# Shaping a minibinder against a Salinibacter receiver domain

The starting design was a helical minibinder of 79 residues, seated against a secreted response regulator receiver from Salinibacter, possibly one domain of a larger protein.

Target sequence: MFMLSASSSSTSASSASLLLVDDDPVMQSFVSRLLAPDYDVAVVGEAEAALERLRRHRPDAILLDLNLPETDGHALLEQLQSSDGLDEIPVMVLSGRDGSDERVTSLRLGAQDHLNKPFNPEELQERLSLLL

Starting binder: SAREALLEFGMKAYELLKNAKSLEEFRREVRKLAIIYDKILALGDEKLAMKFYIYYNYAISAPKEIVREKLEELIKEVS

In silico complex, binder last:
């Protein structure tokens, strides 16, 4: 491929890219299917996989579930916000119904938005468009 | 059918809730039912797939009393 390929990639179907960090297969499938028509959605199930991908590709936004295996999702959020170059990526936190304290904590740690699960598809799409 | 698959989820999750020794064990077992979501999607019923998503998320994230209430509600609705 040559310069024209890169140029066509930047002018057409220029979908915002998203990174979903969530280990739940229902959430992975639901979010991917909901957002794929309009966005380029990548999915990882662990904080370390998220960091590894972020070293290679910077998404336009991160959707972060706080319930991750092996690590506290707040710790990942904190690491993103303290990392040069990664702190500019807007983060929307997704949390369960018991997450009222987690909403406040997430916003204090630098998340741009917080959404309780289960969420309305239209609400996720609307908030995501405002985030981008 | 997608309705039968959703009822299967409700019934299995309800039995898991009754038998689990802890909410964490319950949630771990409910996550194994995620394949039912794929089954409903394959049947093309987007309305029931959305309903699965809603009740599944209550099951894996809500307090036990709310989970029981939601599962009873689901079973009653789709049976």

Helix 3 of the binder made most of the contacts. Its Y53 lay against the target's M27, F30 and P118, its Y56 hydrogen-bonded to target D24, and its E46 formed a salt bridge with target R33. Helix 2 contributed Y37 and L41 along one side.

All structures and effects on binding described here were computed, not measured. Each candidate was made by swapping binder residues in the template, the best design up to that point, and was compared with it.

## Helices 2 and 3 across the target's face

With R27I, N57R and Y58H included, the first candidate was predicted to underperform the template. R57 gained a salt bridge to target D24 but sat close to the like charge of target K117. H58 barely reached the target's P118, whereas the tyrosine had rested on both R97 and P118, and I27 made no steady contact. Repulsion and lost packing may have outweighed the new bridge.

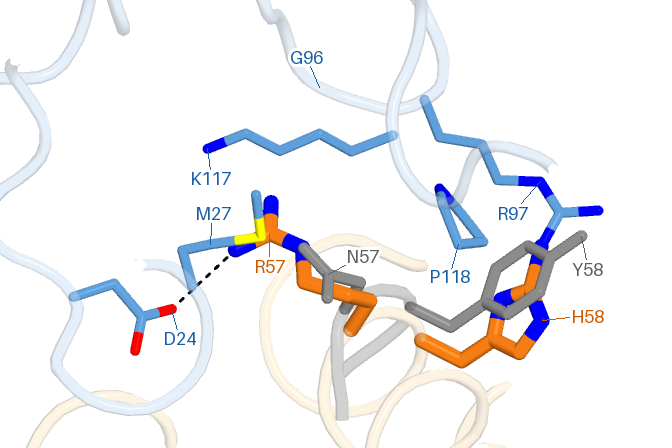
N57R and Y58H near target D24, R97, K117 and P118, with old side chains gray, new ones orange and target residues blue. Here and below, any dashes link polar atoms that lie close in one sampled model; the text follows the consensus of the predictions, so the two can differ.

According to the prediction, N19K and Y37L made the binder no better or worse at holding the target. Position 19 stayed clear of the interface. L37 kept the tyrosine's contact with target V26 but not S29. The pose shifted, and binder Y53 left the target's P118 and F119 for V26 and S29, perhaps an even trade. The template stayed unchanged.

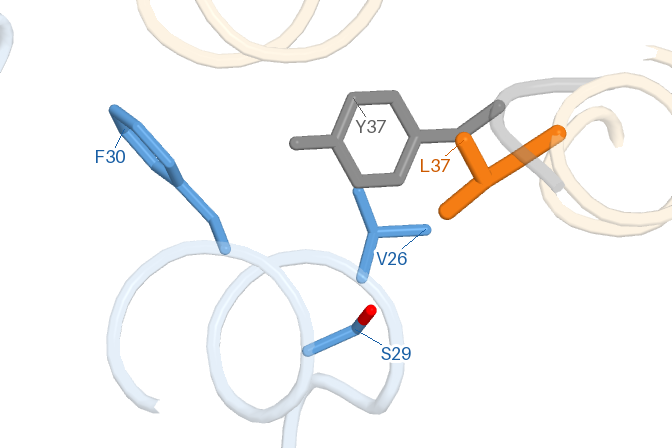
Y37L beside target V26, S29 and F30.

The candidate carrying L41D and Y53L bound less strongly than the template in the model. D41 formed a salt bridge with target R33, where leucine had only packed. L53, however, lost the target's M27 and P118 and the hydrogen bond to the F119 backbone, settling on V26, S29 and F30 as the pose moved. Leucine may have been too short to span the original site.

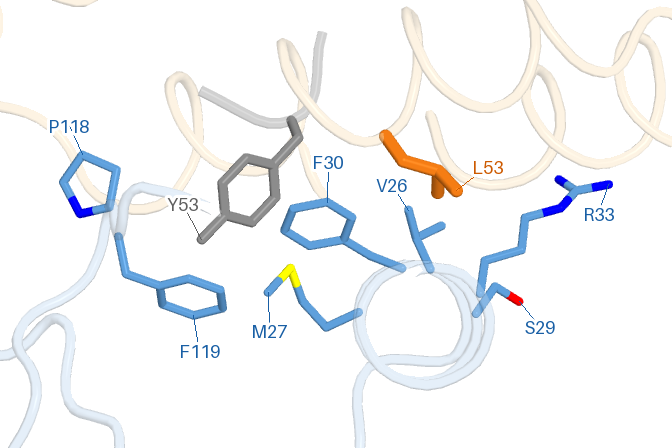
Y53L among target V26, M27, S29, F30 and P118.

With R31Y and I54L, the binder was expected to fall far short of the template. Y31 packed on target D24, which the arginine had only grazed, and L54 lost isoleucine's slight touch on target P118. These small contact changes did not explain so large a drop, though removing a positive charge near the target's D23 and D24 may have mattered.

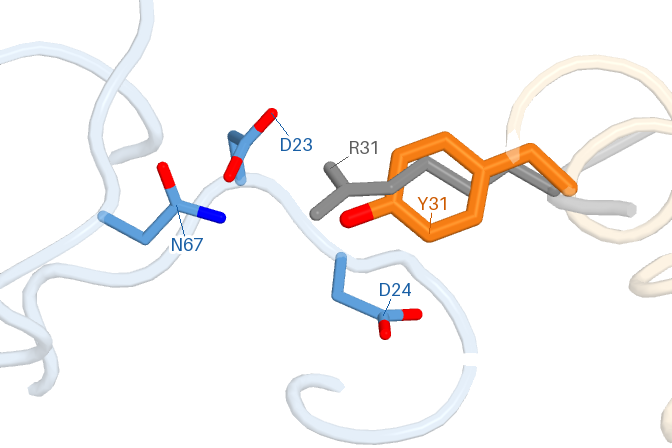
R31Y near target D23, D24 and N67.

The prediction had L41D and N57Y weakening the binder's hold. D41 again paired with target R33, and Y57 added target K117 to the asparagine's contact with P118. The added contacts offered no clear explanation, but this was another setback involving a long or bulky residue at 57.

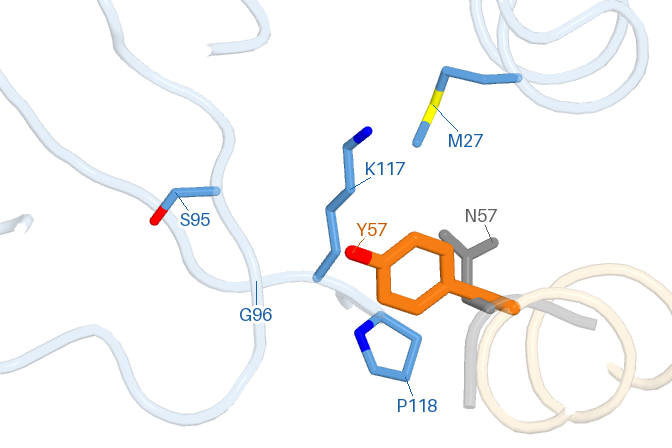
N57Y beside target M27, K117 and P118.

The R27K and Y53F candidate was computed to bind more strongly than the template. K27 made no steady contact, where arginine had brushed target D98. Without its hydroxyl, residue 53 gave up the hydrogen bond to the target's F119 backbone and packed on M27, F30, F119 and P121. Binder N57 took over that bond, and binder S61 met target K117 and P118. A plain ring probably suited this greasy patch, although neither swap was tested alone. Both were carried forward.

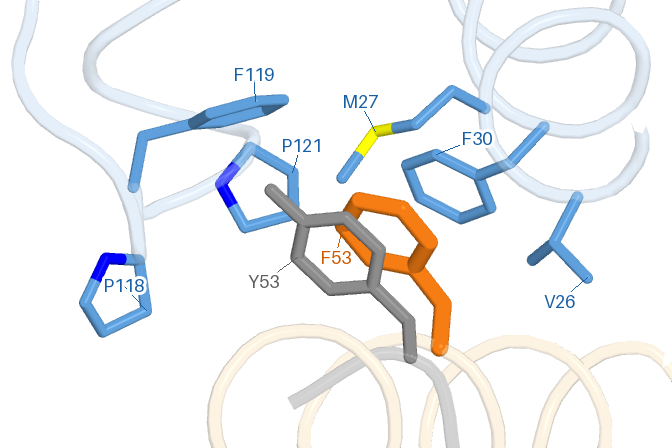
Y53F among target M27, F30, F119 and P121.

## The rim and the target's loops

Once L41Y and P63N were included, the binder was predicted to trail the new template badly. Y41 packed on target R33 as leucine had, and neither residue at 63 held a steady contact in this comparison. The contacts left the loss unexplained. Proline restricts backbone motion, so its removal might have loosened the binder's loop.

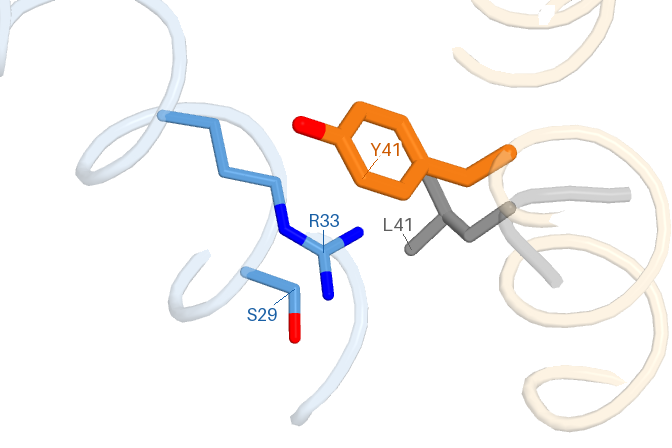
L41Y beside target S29 and R33.

According to the prediction, A20S and N57T made the binder better at holding the target. Position 20 lay in a loop off the interface. T57 surrendered asparagine's hydrogen bond to the target's F119 backbone but packed on K117 as well as P118. Elsewhere, binder K27 gained a salt bridge to target D98, I54 settled on target P118, and S61 bonded backbone to backbone with target R97. Compact threonine may have let the helix sit more snugly against these loops. This candidate became the template.

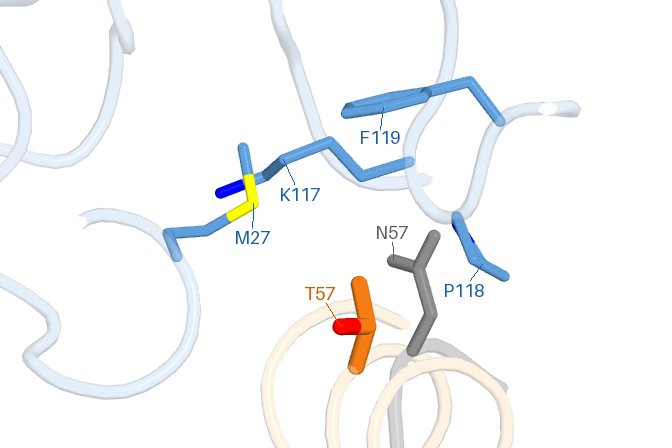
N57T beside target K117, P118 and F119.

Modelled binding for K27R with R31N was far weaker than for the template. By this stage binder R31 formed salt bridges with target D23 and D24, and the shorter, neutral asparagine offered only a hydrogen bond to D24. R27, despite keeping its charge, lost the bridge to target D98. Uncoupling the binder from these acidic loops was the likely cost.

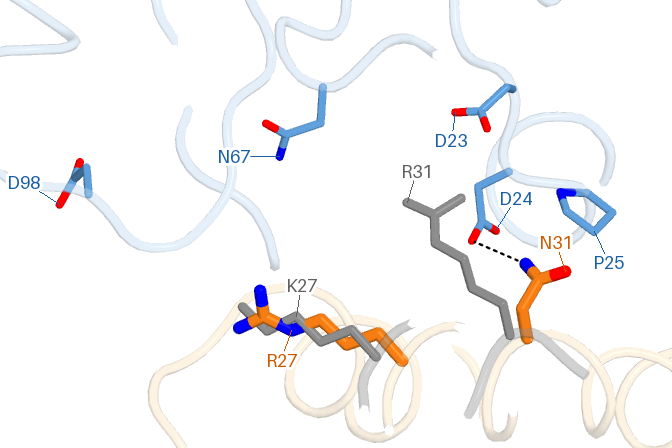
R31N and K27R near target D23, D24 and D98.

With I35P, D38P and M50V in place, the binder was expected to outbind the template. Neither 35 nor 38 touched the target steadily, before or after. V50 kept methionine's contact with target F30 but let go of P121, while binder Y37 gained F30. Prolines usually bend or break helices, so these may have adjusted helix 2, but the contacts could not apportion credit. All three swaps were kept.

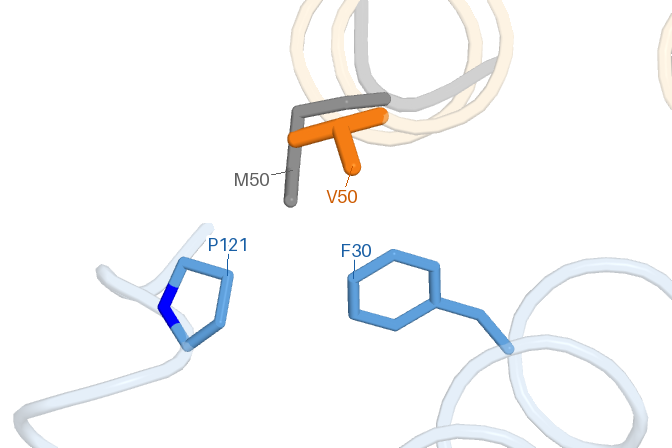
M50V beside target F30 and P121.

## The hydrophobic center and its neighbors

The prediction made the binder with F53Y and Y56A far worse at holding the target. No reliable pose emerged, so new contacts could not be read. In the template, F53 had packed on target M27, F30 and F119, while Y56 had covered target V26 and both packed on and hydrogen-bonded to D24. Alanine could supply neither that reach nor that bond. Since earlier designs had docked with Y53, the loss of Y56 was the stronger suspect.

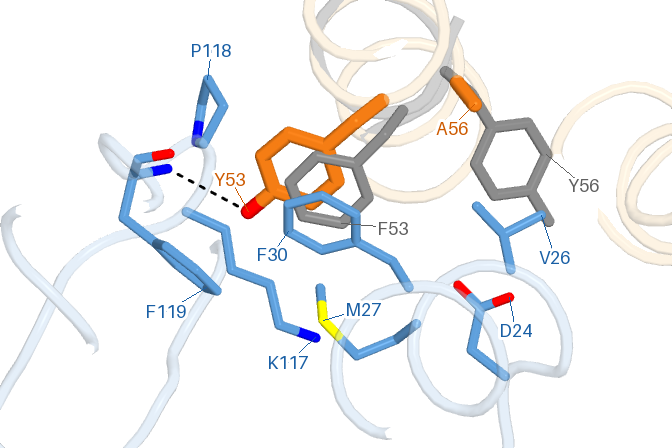
F53Y and Y56A with target D24, V26, M27, F30 and F119.

The F53Y and Y58R candidate bound less strongly than the template in the model. Y53 recovered its hydrogen bond to the target's F119 backbone, but R58 lost target R97 and scarcely touched P118. The salt bridges from binder K27 to target D98 and from binder R31 to target D24 also disappeared. An aromatic ring can lie flat on proline and arginine, a fit that flexible, positive R58 probably could not reproduce.

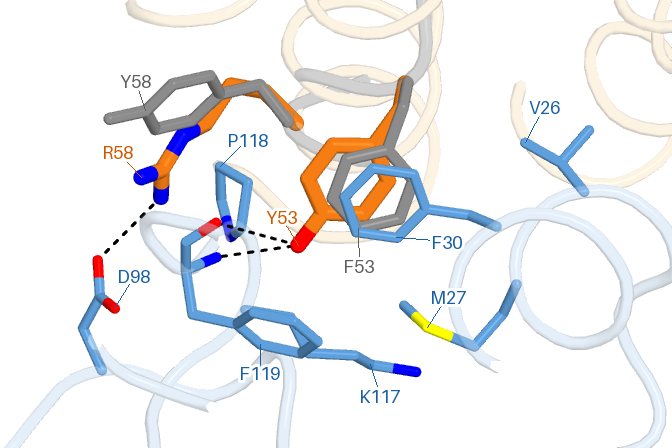
F53Y and Y58R with target M27, F30, P118 and F119.

Carrying L41W and F53W, the binder was predicted to track the template closely. W41 packed on target R33 like the leucine before it. W53 kept phenylalanine's partners and added target V26 and P118, but binder E46 lost its bridge to R33, and Y37 and I54 lost some packing. The site apparently accepted a larger ring at some cost nearby. Neither swap was kept.

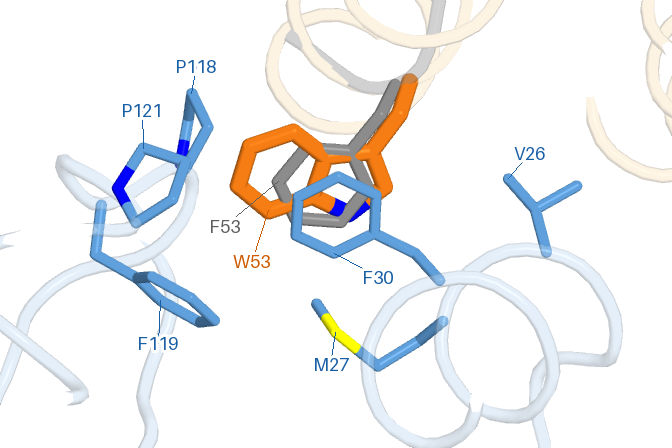
F53W among target V26, M27, F30, P118 and F119.

According to the prediction, K27R and F53E left the binder with a much poorer hold. This time R27 preserved the bridge to target D98. E53 abandoned target M27 and F119, stayed on F30 and formed a salt bridge with R33, while binder Y37 and V50 both lost F30. A charged group was probably a poor substitute for a ring on this nonpolar surface, even with a partner available.

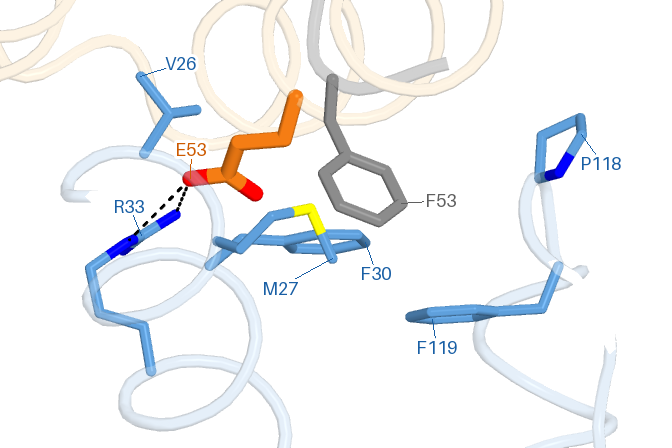
F53E near target M27, F30, R33 and F119.

For I54F with Y56M, computed binding was far below the template's. The pose shifted, with F54 on target N120 and P121 instead of P118, and M56 on target F30 instead of D24 and V26. Methionine has no hydroxyl to offer D24, which again suggested that Y56 helped fix the binder's position, although the bulkier F54 could also have displaced it.

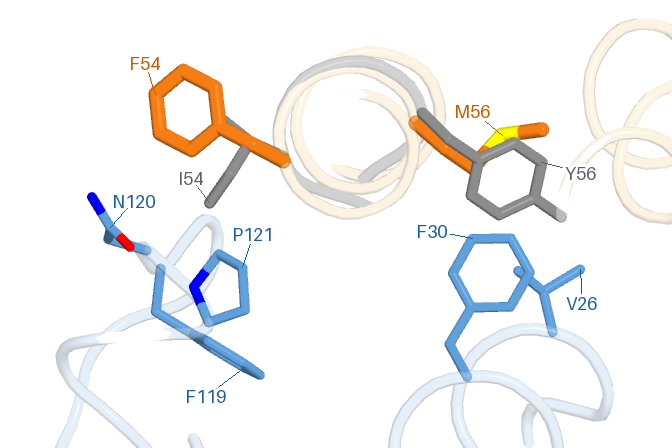
Y56M and I54F near target V26, F30, N120 and P121, with the old binder laid onto the new pose.

With E46Q and F53A included, the binder was expected to underperform the template by a wide margin. Q46 reduced the salt bridge with target R33 to a hydrogen bond. A53 reached only target F30, leaving M27 and F119 behind, and the binder's K27 and S61 lost bonds to the target's loop at R97 and D98. Removing the ring probably hollowed out the center of the interface.

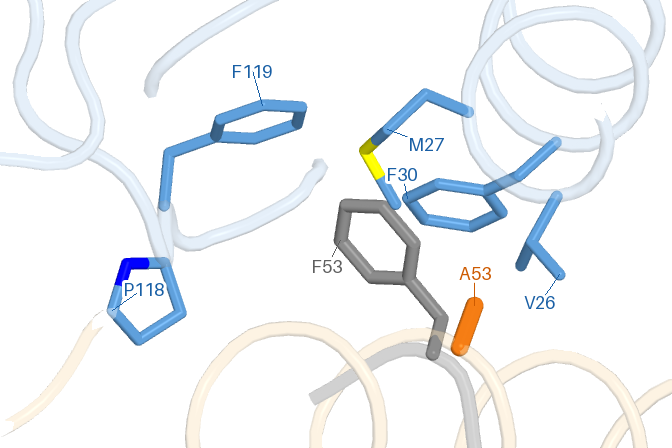
F53A among target M27, F30 and F119.

## The flanks of the central patch

The prediction found the binder's hold essentially unchanged by I54Q and T57I. Q54 still packed on target P118 and added a hydrogen bond to N120. I57 kept threonine's contacts with target K117 and P118 and also reached M27. Both threonine and isoleucine branch close to the backbone, suggesting that shape mattered more here than the hydroxyl. The template was retained.

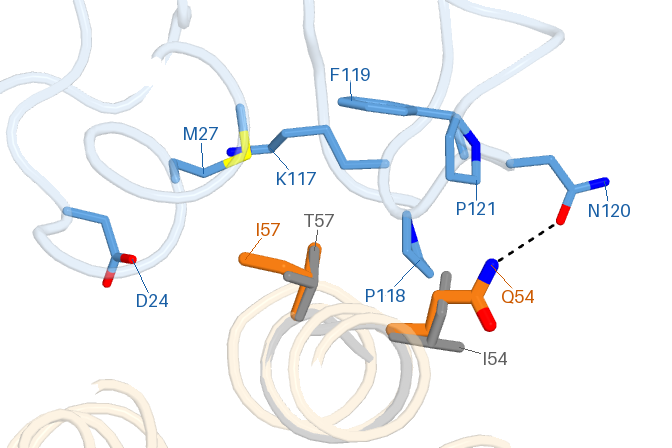
T57I and I54Q near target M27, K117, P118 and N120.

The Y37F and Y58S candidate was modelled as binding less strongly than the template. F37 preserved the tyrosine's packing on target V26, S29 and F30. Little S58 kept target P118 but lost R97, and binder I54 and T57 lost contacts along the target's K117 and P118 loop. The missing ring at 58 seemed the likelier cause, in line with the histidine and arginine candidates.

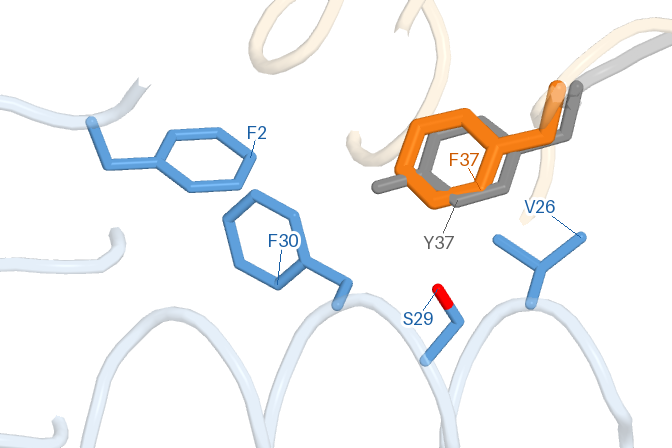
Y37F beside target V26, S29 and F30.

With A34R, F53Y and I60L, the binder was predicted to fall well behind the template, by a large margin. R34 pressed on target P25 and V26, which alanine had only skimmed. Y53 regained its bond to the target's F119 backbone, and position 60 still barely reached target D24. Binder R31 lost its bridge to D24, possibly because the long, positive R34 crowded it, but no swap was isolated.

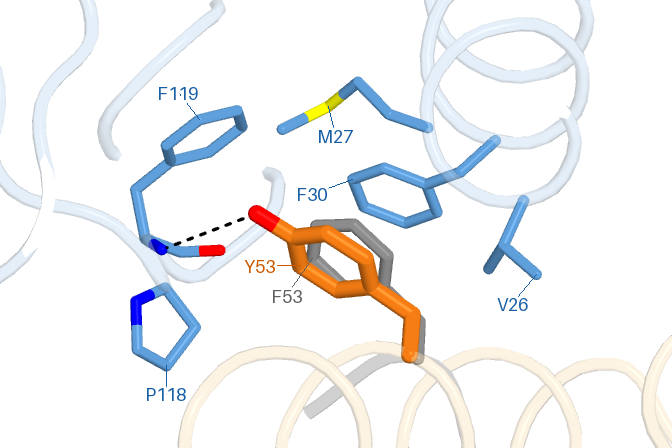
F53Y among target M27, F30, P118 and F119.

## The interface as a whole

The best design was the template carrying A20S, R27K, I35P, D38P, M50V, Y53F and N57T. It was predicted to bind far better than the start, with a confidently modelled interface.

Final binder: SAREALLEFGMKAYELLKNSKSLEEFKREVRKLAPIYPKILALGDEKLAVKFFIYYTYAISAPKEIVREKLEELIKEVS

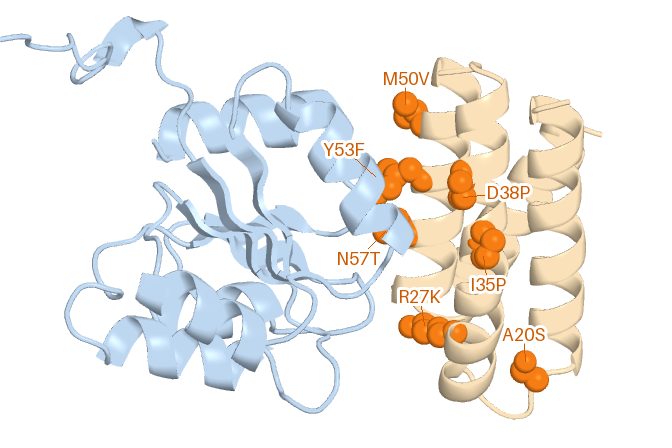
The final complex, with the target pale blue, the binder pale orange and side chains that differ from the start as orange spheres.

The predictions favored an aromatic ring at binder position 53, over the target's M27, F30 and F119. Phenylalanine served well and tryptophan was tolerated, while candidates with leucine, alanine, glutamate or a restored tyrosine lost ground. They also favored tyrosine at 56, against target D24 and V26, and at 58, against target R97 and P118. Between them, position 57 suited a compact, branched residue rather than arginine or tyrosine.

Around this center, the favored design matched the target's charges, with binder K27 facing D98, R31 facing D24 and E46 facing R33. Binder Y37, V50 and F52 supplied nonpolar cover for the target's V26 and F30, while S61 and P63 lay along its R97 and D98 loop.

Because swaps came in groups, these preferences remained inferences. On that footing, the predictions argued against stripping the rings from 53, 56 or 58, neutralizing 31, placing aspartate at 41, or giving up central packing for an extra salt bridge.